Design review of a nanobody against a Bacillota eL8-family protein

A binder for this site has to deal with two kinds of chemistry at once: helices that expose leucine and phenylalanine, and flexible, positively charged lysines and arginines around them. Covering the first without stranding the second away from water is the chemical problem. The target is a ribosomal protein eL8/eL30/eS12/Gadd45 domain-containing protein from Bacillota, and the binder is a 117-residue nanobody. Every structure and binding outcome here is computed rather than measured.

Target sequence: MSKRDKVLSLIGLAMKAGKCVSGETMTESETKSGKAKFVIVAGDASENTKKKFGDMCKFYKVPFCFYGDKDTLGHAMGKEFRASLAILDEGFADGIQRELKNREDIA

Starting nanobody: QLQLVESGGGLVQAGGSLRLSCTASGSVDLAGWFRQGPGKEREFVASIDVDDGSTYYVDSVKGRFTISRDNAKNTLYLQMNSLKSEDTAVYYCAAFEDYGGLGEMHWGKGTRVTVSS

Predicted starting complex, target first:
């Protein structure tokens, strides 16, 4: 578990700002409603969960990624294990996506 | 130990303005303001990323509040305009020293803002 992770910090801030929901039911609902601006699925989520959210996000045209693990995502939001979450604000979503992009460019 | 000291709170009439300041004793990466109104939980108000200057606001303050930073003074500002009675709260400065999870945030002691109608 990384102690220093800007992505996790931004998720935590989005949750405190009321701009993040977590859990499969809420993430699915906000993706279908058009409120989700970015979806994150835990890297250690089941293959069924990954396929479900991947297909759903593609259908509803919501950007998404696989990142972290259920433990670290949950703790970033002040929750226990969480396999999925949706960011509901474009500012937070853009900030998170920008940080993930920067890591890919370095690697 | 990172210390955060807020100032600028006070009593103001609705429609008025206040500027809050927060001085940090050391370097911070992501810093901002939260507030706690009477009988409410602490809520996010605004933040600024020290690295790229990106700002984030809760919807209820967009267009009215502006967060900024003076790196030379290691000071964070919250300019609050068009104040409303629902903005009455204790305002807390918060910051990450290094990017991290919820338990790694540092908090100031708070400054009280009262908006009278």

Numbering is sequential along each chain and follows no antibody scheme. Target residues are labelled as such, and all others belong to the binder. Each variant is built on the reference, the best design so far.

In the starting model, L30, F34 and F44 gather around target L13, while Y56 lies against target L10, G91 and F92. D49 and D52 pair with target K6, and D98 with target R4. The long third binding loop, which carries D98, also places L102 against target G12, K16 and M77.

Versus the reference, the L30->S + D52->Q + E104->Y variant is predicted to be a much weaker binder. It has no reliable docked position. In the reference, L30 rests on target S9 and L13, D52 forms salt bridges to target K6 and R98, and E104 only grazes target K3. Giving up nonpolar surface and charge together is a plausible cause.

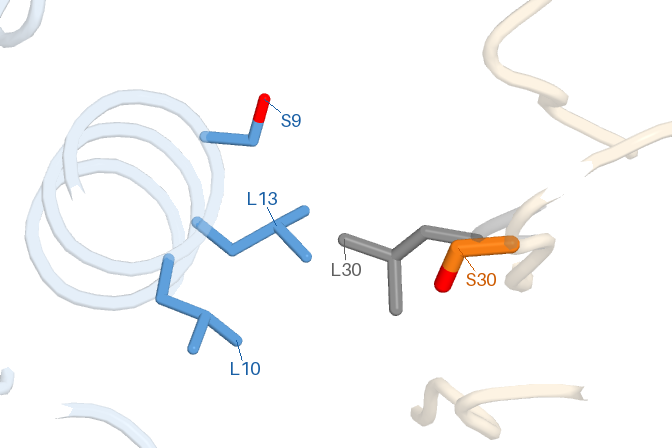
L30->S near target S9, L10 and L13, with the variant laid onto the earlier pose, the old side chain gray, the new one orange and target residues blue. Here and below, any dashes link polar atoms that lie close in one sampled model; only those that persist from model to model count as bonds in the text.

When L30->I + G100->D is modelled, the complex is destabilized. Again no dependable pose emerges, so the fate of the L30 packing and of the G100 backbone hydrogen bond to target S9 is unknown. Aspartate may restrict a loop that glycine leaves flexible, but the two replacements cannot be separated.

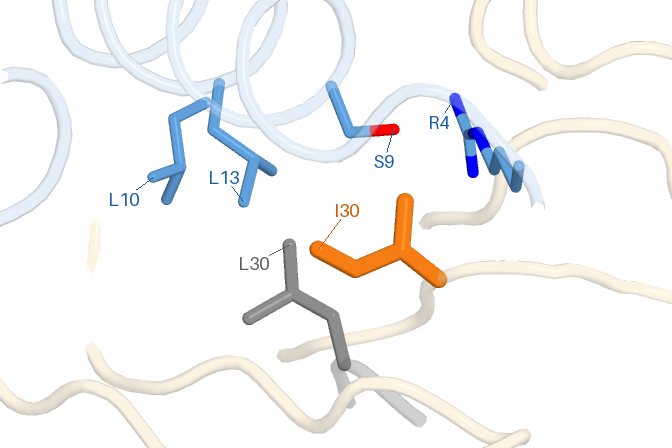
L30->I beside target R4, S9, L10 and L13.

The S54->D + L102->K + M105->D combination boosts predicted affinity, and all three replacements are carried forward. S54 has a hydrogen bond to target R98, whereas D54 forms salt bridges to target K6 and R98. D105 turns a glancing contact with target K16 into a salt bridge. K102 gives up the leucine's contacts and lies against target H75. As the pose shifts, F96 moves from target S9 to target K16, L30 leaves target L13, and D49 loses target K6. Better charge matching probably outweighs these losses.

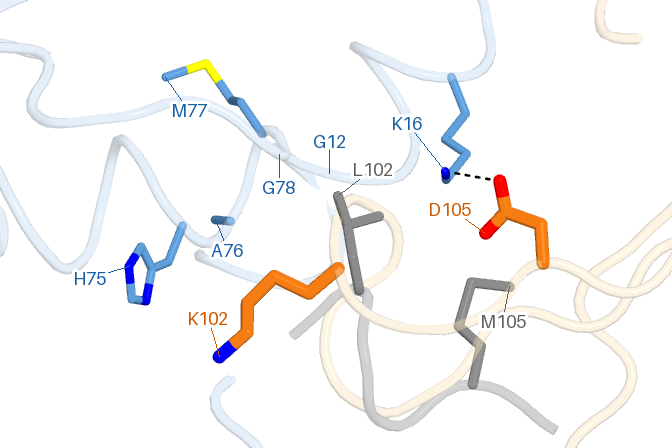
L102->K + M105->D with target G12, K16, H75 and M77.

With K102->Y + G103->L, predicted binding comes out far stronger than for the reference, and this variant takes its place. Y102 keeps the contact with target H75 and extends to target G78. Where G103 has no steady partner, L103 covers target G12, L13 and K16 and makes a backbone hydrogen bond to that lysine. The pose adjusts, bringing D29 to target R4, D49 back to target K6, and Y56 to target G95. A helix glycine such as target G12 leaves room for an incoming side chain, and leucine plausibly fills it, though tyrosine may share the credit.

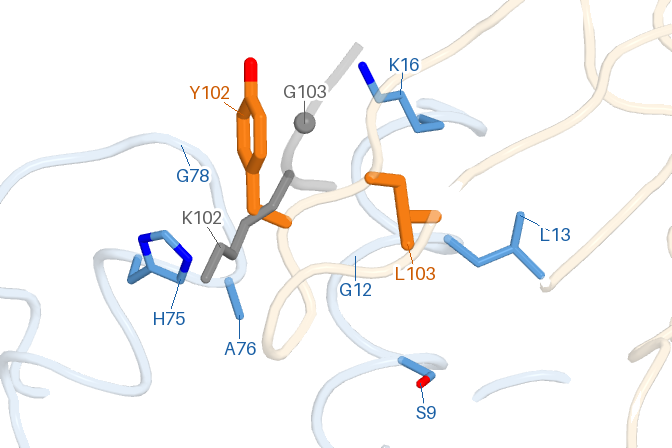
K102->Y + G103->L with target G12, L13, K16, H75 and G78, the old binder laid onto the new pose.

The thing to know about G100->N + G101->T + Y102->L is that it greatly weakens the modelled interaction. The glycines only brush the target, while N100 hydrogen bonds to the backbone of target D5 and touches target L8, and T101 hydrogen bonds to target H75. However, the binder shifts, L102 moves over to target L13 and K16, and D98 loses target R4 and S9. The new bonds seem not to repay the rearrangement.

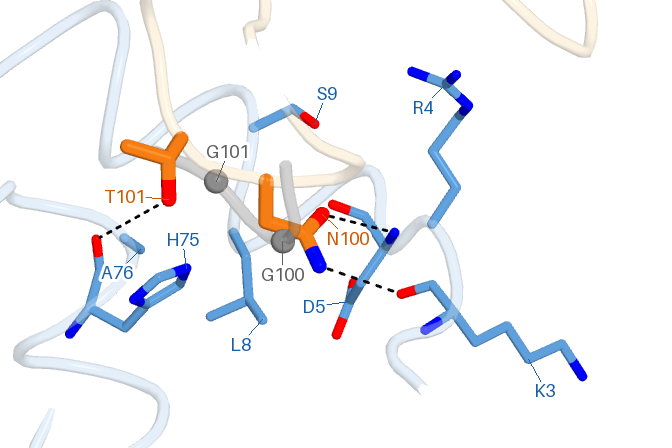
G100->N + G101->T among target R4, D5, L8, S9 and H75.

Carrying Y56->K + G101->N, the binder is predicted to be about as good as the reference, which is retained. K56 lies against target G91 and F92, but lacks the ring's contacts with target L10 and G95 and puts a positive charge near target R98. D49 and D54 lose their bridges to target K6. In apparent compensation, N101 reaches target L8 and the backbone of target D5, and G100 gains a backbone hydrogen bond to target H75. An even result need not mean that each replacement is harmless.

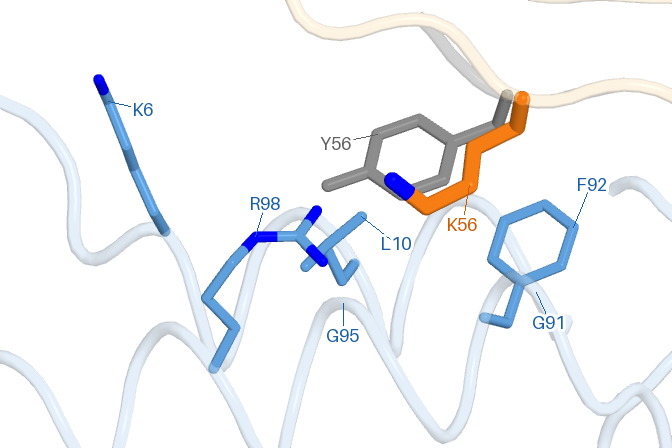
Y56->K with target L10, G91, F92, G95 and R98.

Against the reference, the D29->E + G100->F + G101->I variant is expected to bind far more weakly. F100 settles on target H75 and A76, but E29 loses target R4 and I101 finds no steady partner. In the shifted pose, D98 also releases target R4, and F96 leaves target K16. Two adjacent bulky residues may be more than this glycine-rich stretch can accommodate.

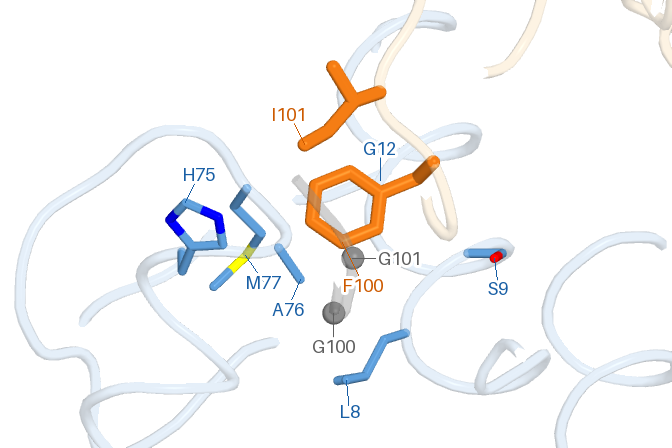
G100->F + G101->I near target L8, G12, H75 and A76, the old binder laid onto the new pose.

Modelling D49->E + Y102->F gives a strongly destabilized complex. E49 keeps the salt bridge to target R4 but merely rests against target K6, and F102 touches the same residues as tyrosine. Elsewhere, F34 and L103 lose their packing with target K16, and Y56 with target F92. An extra methylene may spoil the charge geometry, or the hydroxyl may matter, but the local contacts do not explain so large a loss.

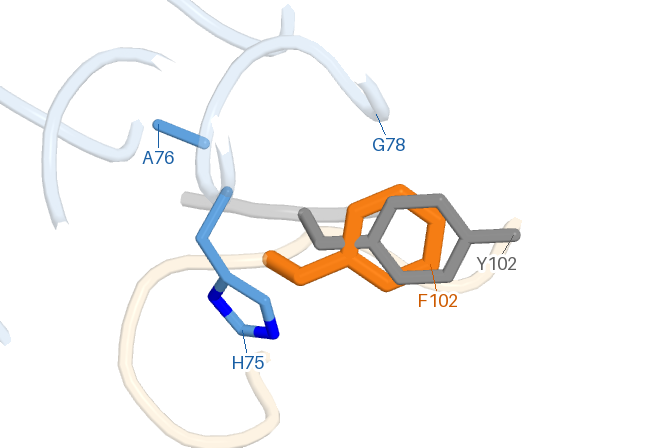
Y102->F against target H75, A76 and G78.

The G100->D + G101->Q + L103->I combination severely compromises predicted affinity. D100 only skims target K3, D5 and L8, and Q101 has no stable contact. I103 keeps none of the leucine's hold on target G12, L13 and K16, and Y102 slips off target G78. Isoleucine branches next to the backbone and may fit this helix poorly, although the changed glycines could equally have displaced it.

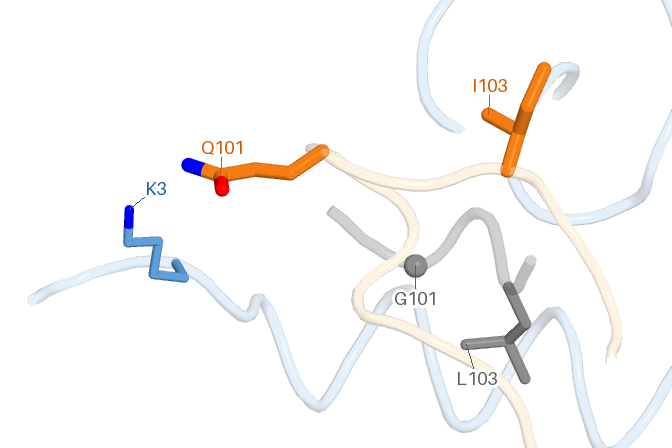
L103->I + G101->Q with target K3, the old binder laid onto the new pose.

With F96->E + G100->Y, computed binding is much weaker than for the reference. E96 trades the ring's packing against target K16 for a salt bridge to target R4, and Y100 leans on target L8. The pose moves, and D49 loses its bridge to target R4 while D98 loses packing there and its hydrogen bond to target S9. The added acid appears to compete for an arginine that already has partners.

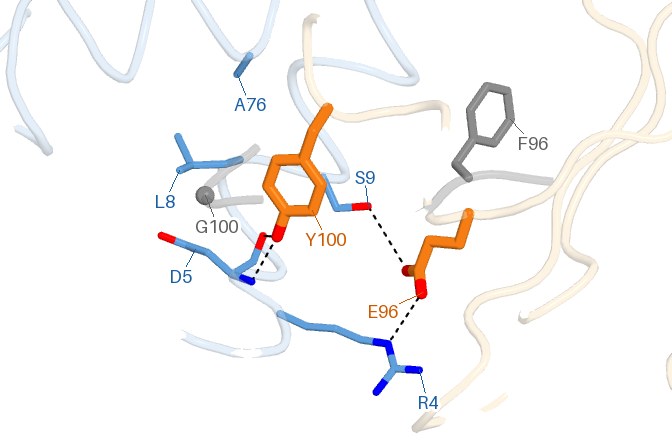
F96->E + G100->Y near target R4, L8 and S9, the old binder laid onto the new pose.

The effect of D49->S + G100->A + G101->T is a sharply weaker predicted interaction. Serine keeps nothing of the D49 salt bridges to target R4 and K6, while A100 and T101 scarcely reach target H75. The binder shifts, and D51 and D98 also lose their bridges to target R4. This suggests that the acids work as a cluster, though the loop replacements may contribute.

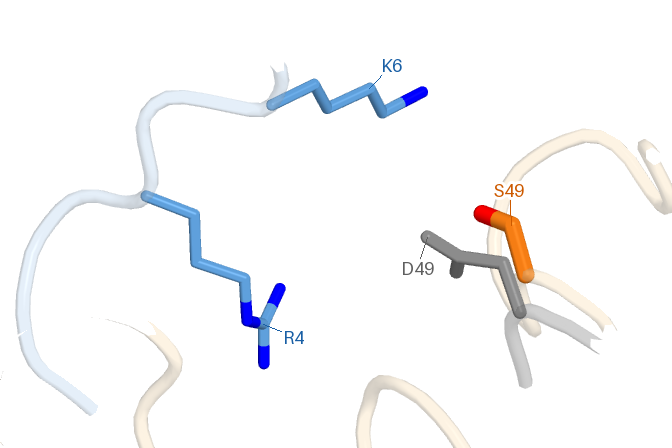
D49->S beside target R4 and K6.

Carrying L30->I + G100->Y, the binder is predicted to be stronger, and it becomes the reference. I30 packs against target L13, where L30 only brushes target R4 and S9. Y100 makes a backbone hydrogen bond to target H75, F34 gains target A17, and L103 gains target S9. The price is the D49 bridge to target K6 and the polar contacts of D98 with target R4 and S9. Each replacement has already appeared in a weaker variant, so its value evidently depends on the surrounding sequence or is masked there by its partner.

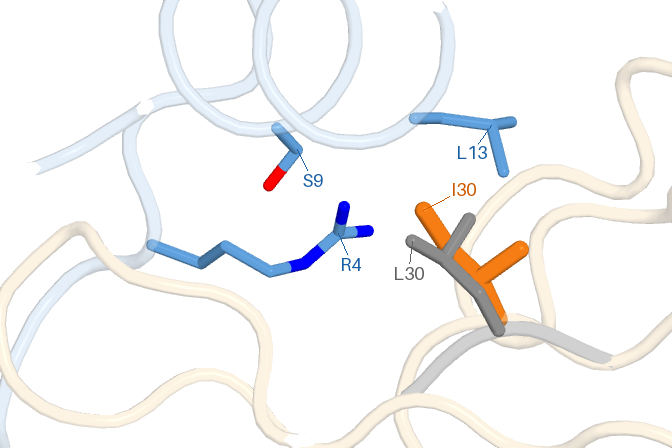
L30->I with target R4, S9 and L13.

Versus this reference, the I30->Q + D54->E + Y56->W variant is predicted to be far weaker. The contacts hardly explain it: Q30 still touches target L13, E54 still bridges target K6 and R98, and W56 loses target G95 but gains a hydrogen bond to the backbone of target G91. A polar amide against leucine, a more flexible acid and a larger ring could each carry a cost while keeping similar partners.

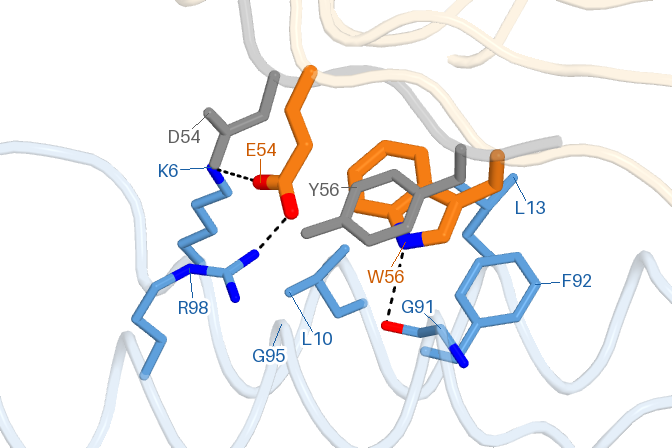
D54->E + Y56->W with target K6, L10, G91, F92, G95 and R98.

When D29->N + D54->N + F96->Y is modelled, the complex is heavily destabilized, and no trustworthy pose remains. The amides remove charges that pair D29 with target R4 and D54 with target K6 and R98. Tyrosine adds a hydroxyl to a ring that sits on target L13 and K16. Lost charge attraction is a likely contributor.

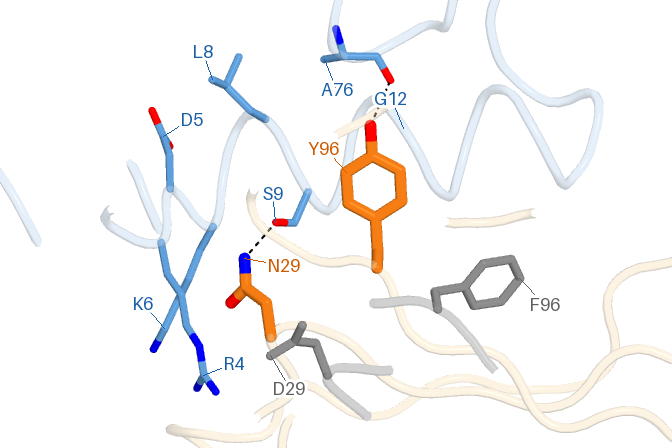
D29->N + F96->Y near target R4, K6, S9 and G12.

The D29->E + D54->Y + Y100->N combination greatly lowers predicted affinity. E29 still pairs with target R4, but Y54 substitutes packing against target G95 and R98 for the aspartate's salt bridges. N100 leaves target H75 for target S2. In the altered pose I30 and F34 gain packing, while D49 and D51 lose their bridges to target R4, and D52 its bridge to target K6. Extra packing apparently cannot replace this charged network.

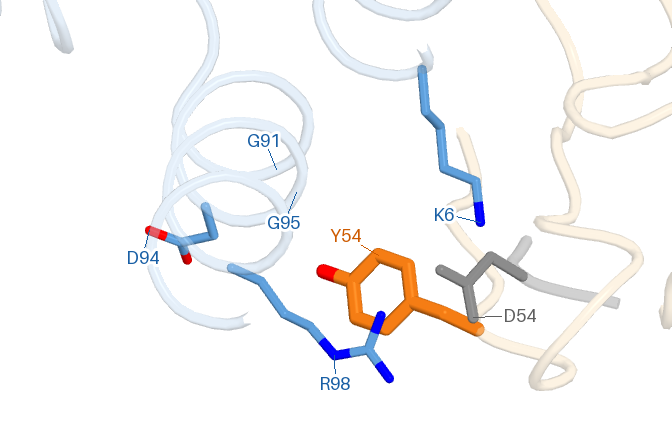
D54->Y with target K6, G95 and R98.

With D54->S + Y102->L + D105->Q, modelled binding comes out weaker than for the reference. S54 barely reaches target R98, L102 keeps target H75 but not target G78, and Q105 holds target K16 by a hydrogen bond in place of a salt bridge. D98 regains its polar contacts, while D29 loses its bridge to target R4 and Y100 its bond to target H75. Each replacement seems to offer a lesser version of the same interaction.

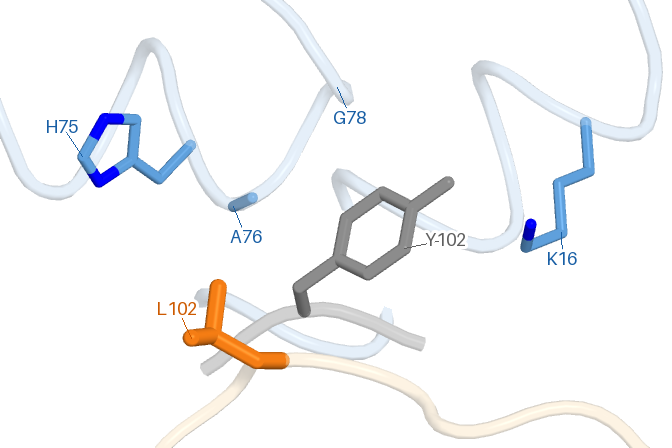
Y102->L near target K16, H75, A76 and G78.

The point about D52->G + G101->S is that it weakens the predicted interaction a great deal. The model cannot place this binder with confidence. Glycine removes the D52 charge that pairs with target K6, and serine adds a side chain where G101 passes close to target L8, H75 and A76. Either could be responsible.

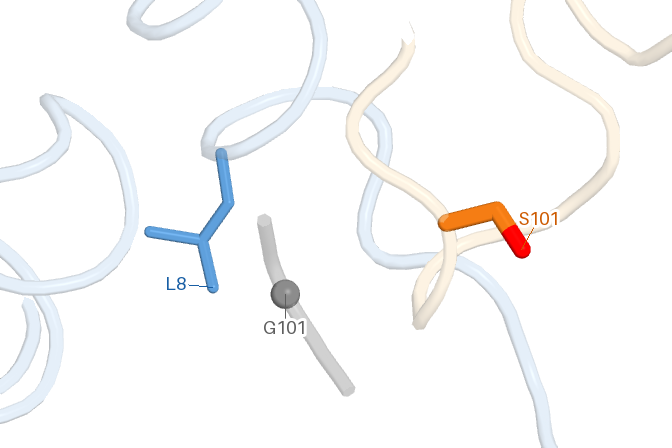
G101->S near target L8, the variant laid onto the earlier pose.

Carrying Y56->L + F96->M, the binder is expected to be much weaker than the reference. L56 keeps target G91 and F92 but loses target L10 and G95. M96 retains target L13 and K16 and spreads to target S9 and G12, while L103 loses target G12. Rigid aromatic rings may support this surface better than aliphatic chains, even when a chain reaches more neighbours.

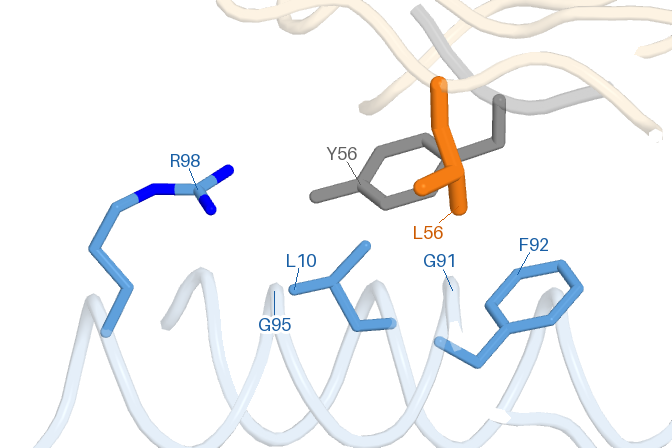
Y56->L with target L10, G91, F92 and G95.

The best design overall carries L30->I + S54->D + G100->Y + L102->Y + G103->L + M105->D. It is predicted to bind far better than the start, with a confidently modelled interface.

Final nanobody: QLQLVESGGGLVQAGGSLRLSCTASGSVDIAGWFRQGPGKEREFVASIDVDDGDTYYVDSVKGRFTISRDNAKNTLYLQMNSLKSEDTAVYYCAAFEDYYGYLEDHWGKGTRVTVSS

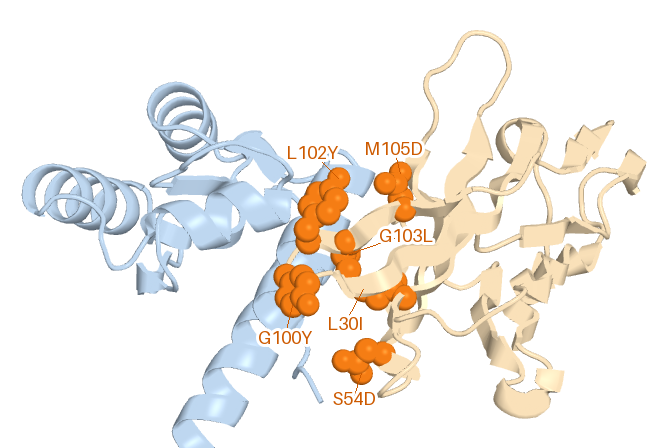
The whole final complex, with the target pale blue, the binder pale orange and side chains that differ from the start as orange spheres.

The predictions favor a nonpolar centre bordered by short acidic side chains. In the centre, I30, F34, F44, F96 and L103 cover the target helix from S9 to A17. Y56 spans target L10, G91, F92 and G95, while Y100 and Y102 engage target H75. At the border, D29, D49 and D51 pair with target R4, D52 and D54 with target K6, D54 also with target R98, and D105 with target K16.

The predictions disfavor variants that neutralize these aspartates or lengthen them to glutamate, put a polar residue at position 30, or replace F96, Y102 or L103. Tyrosine at 56 and glycine at 101 are the safest choices, although lysine and asparagine there break even as a pair. Position 100 can take a large ring, but every variant that replaces both G100 and G101 fares much worse. Because the replacements all come in groups, these preferences are firmer for the combinations than for any single residue.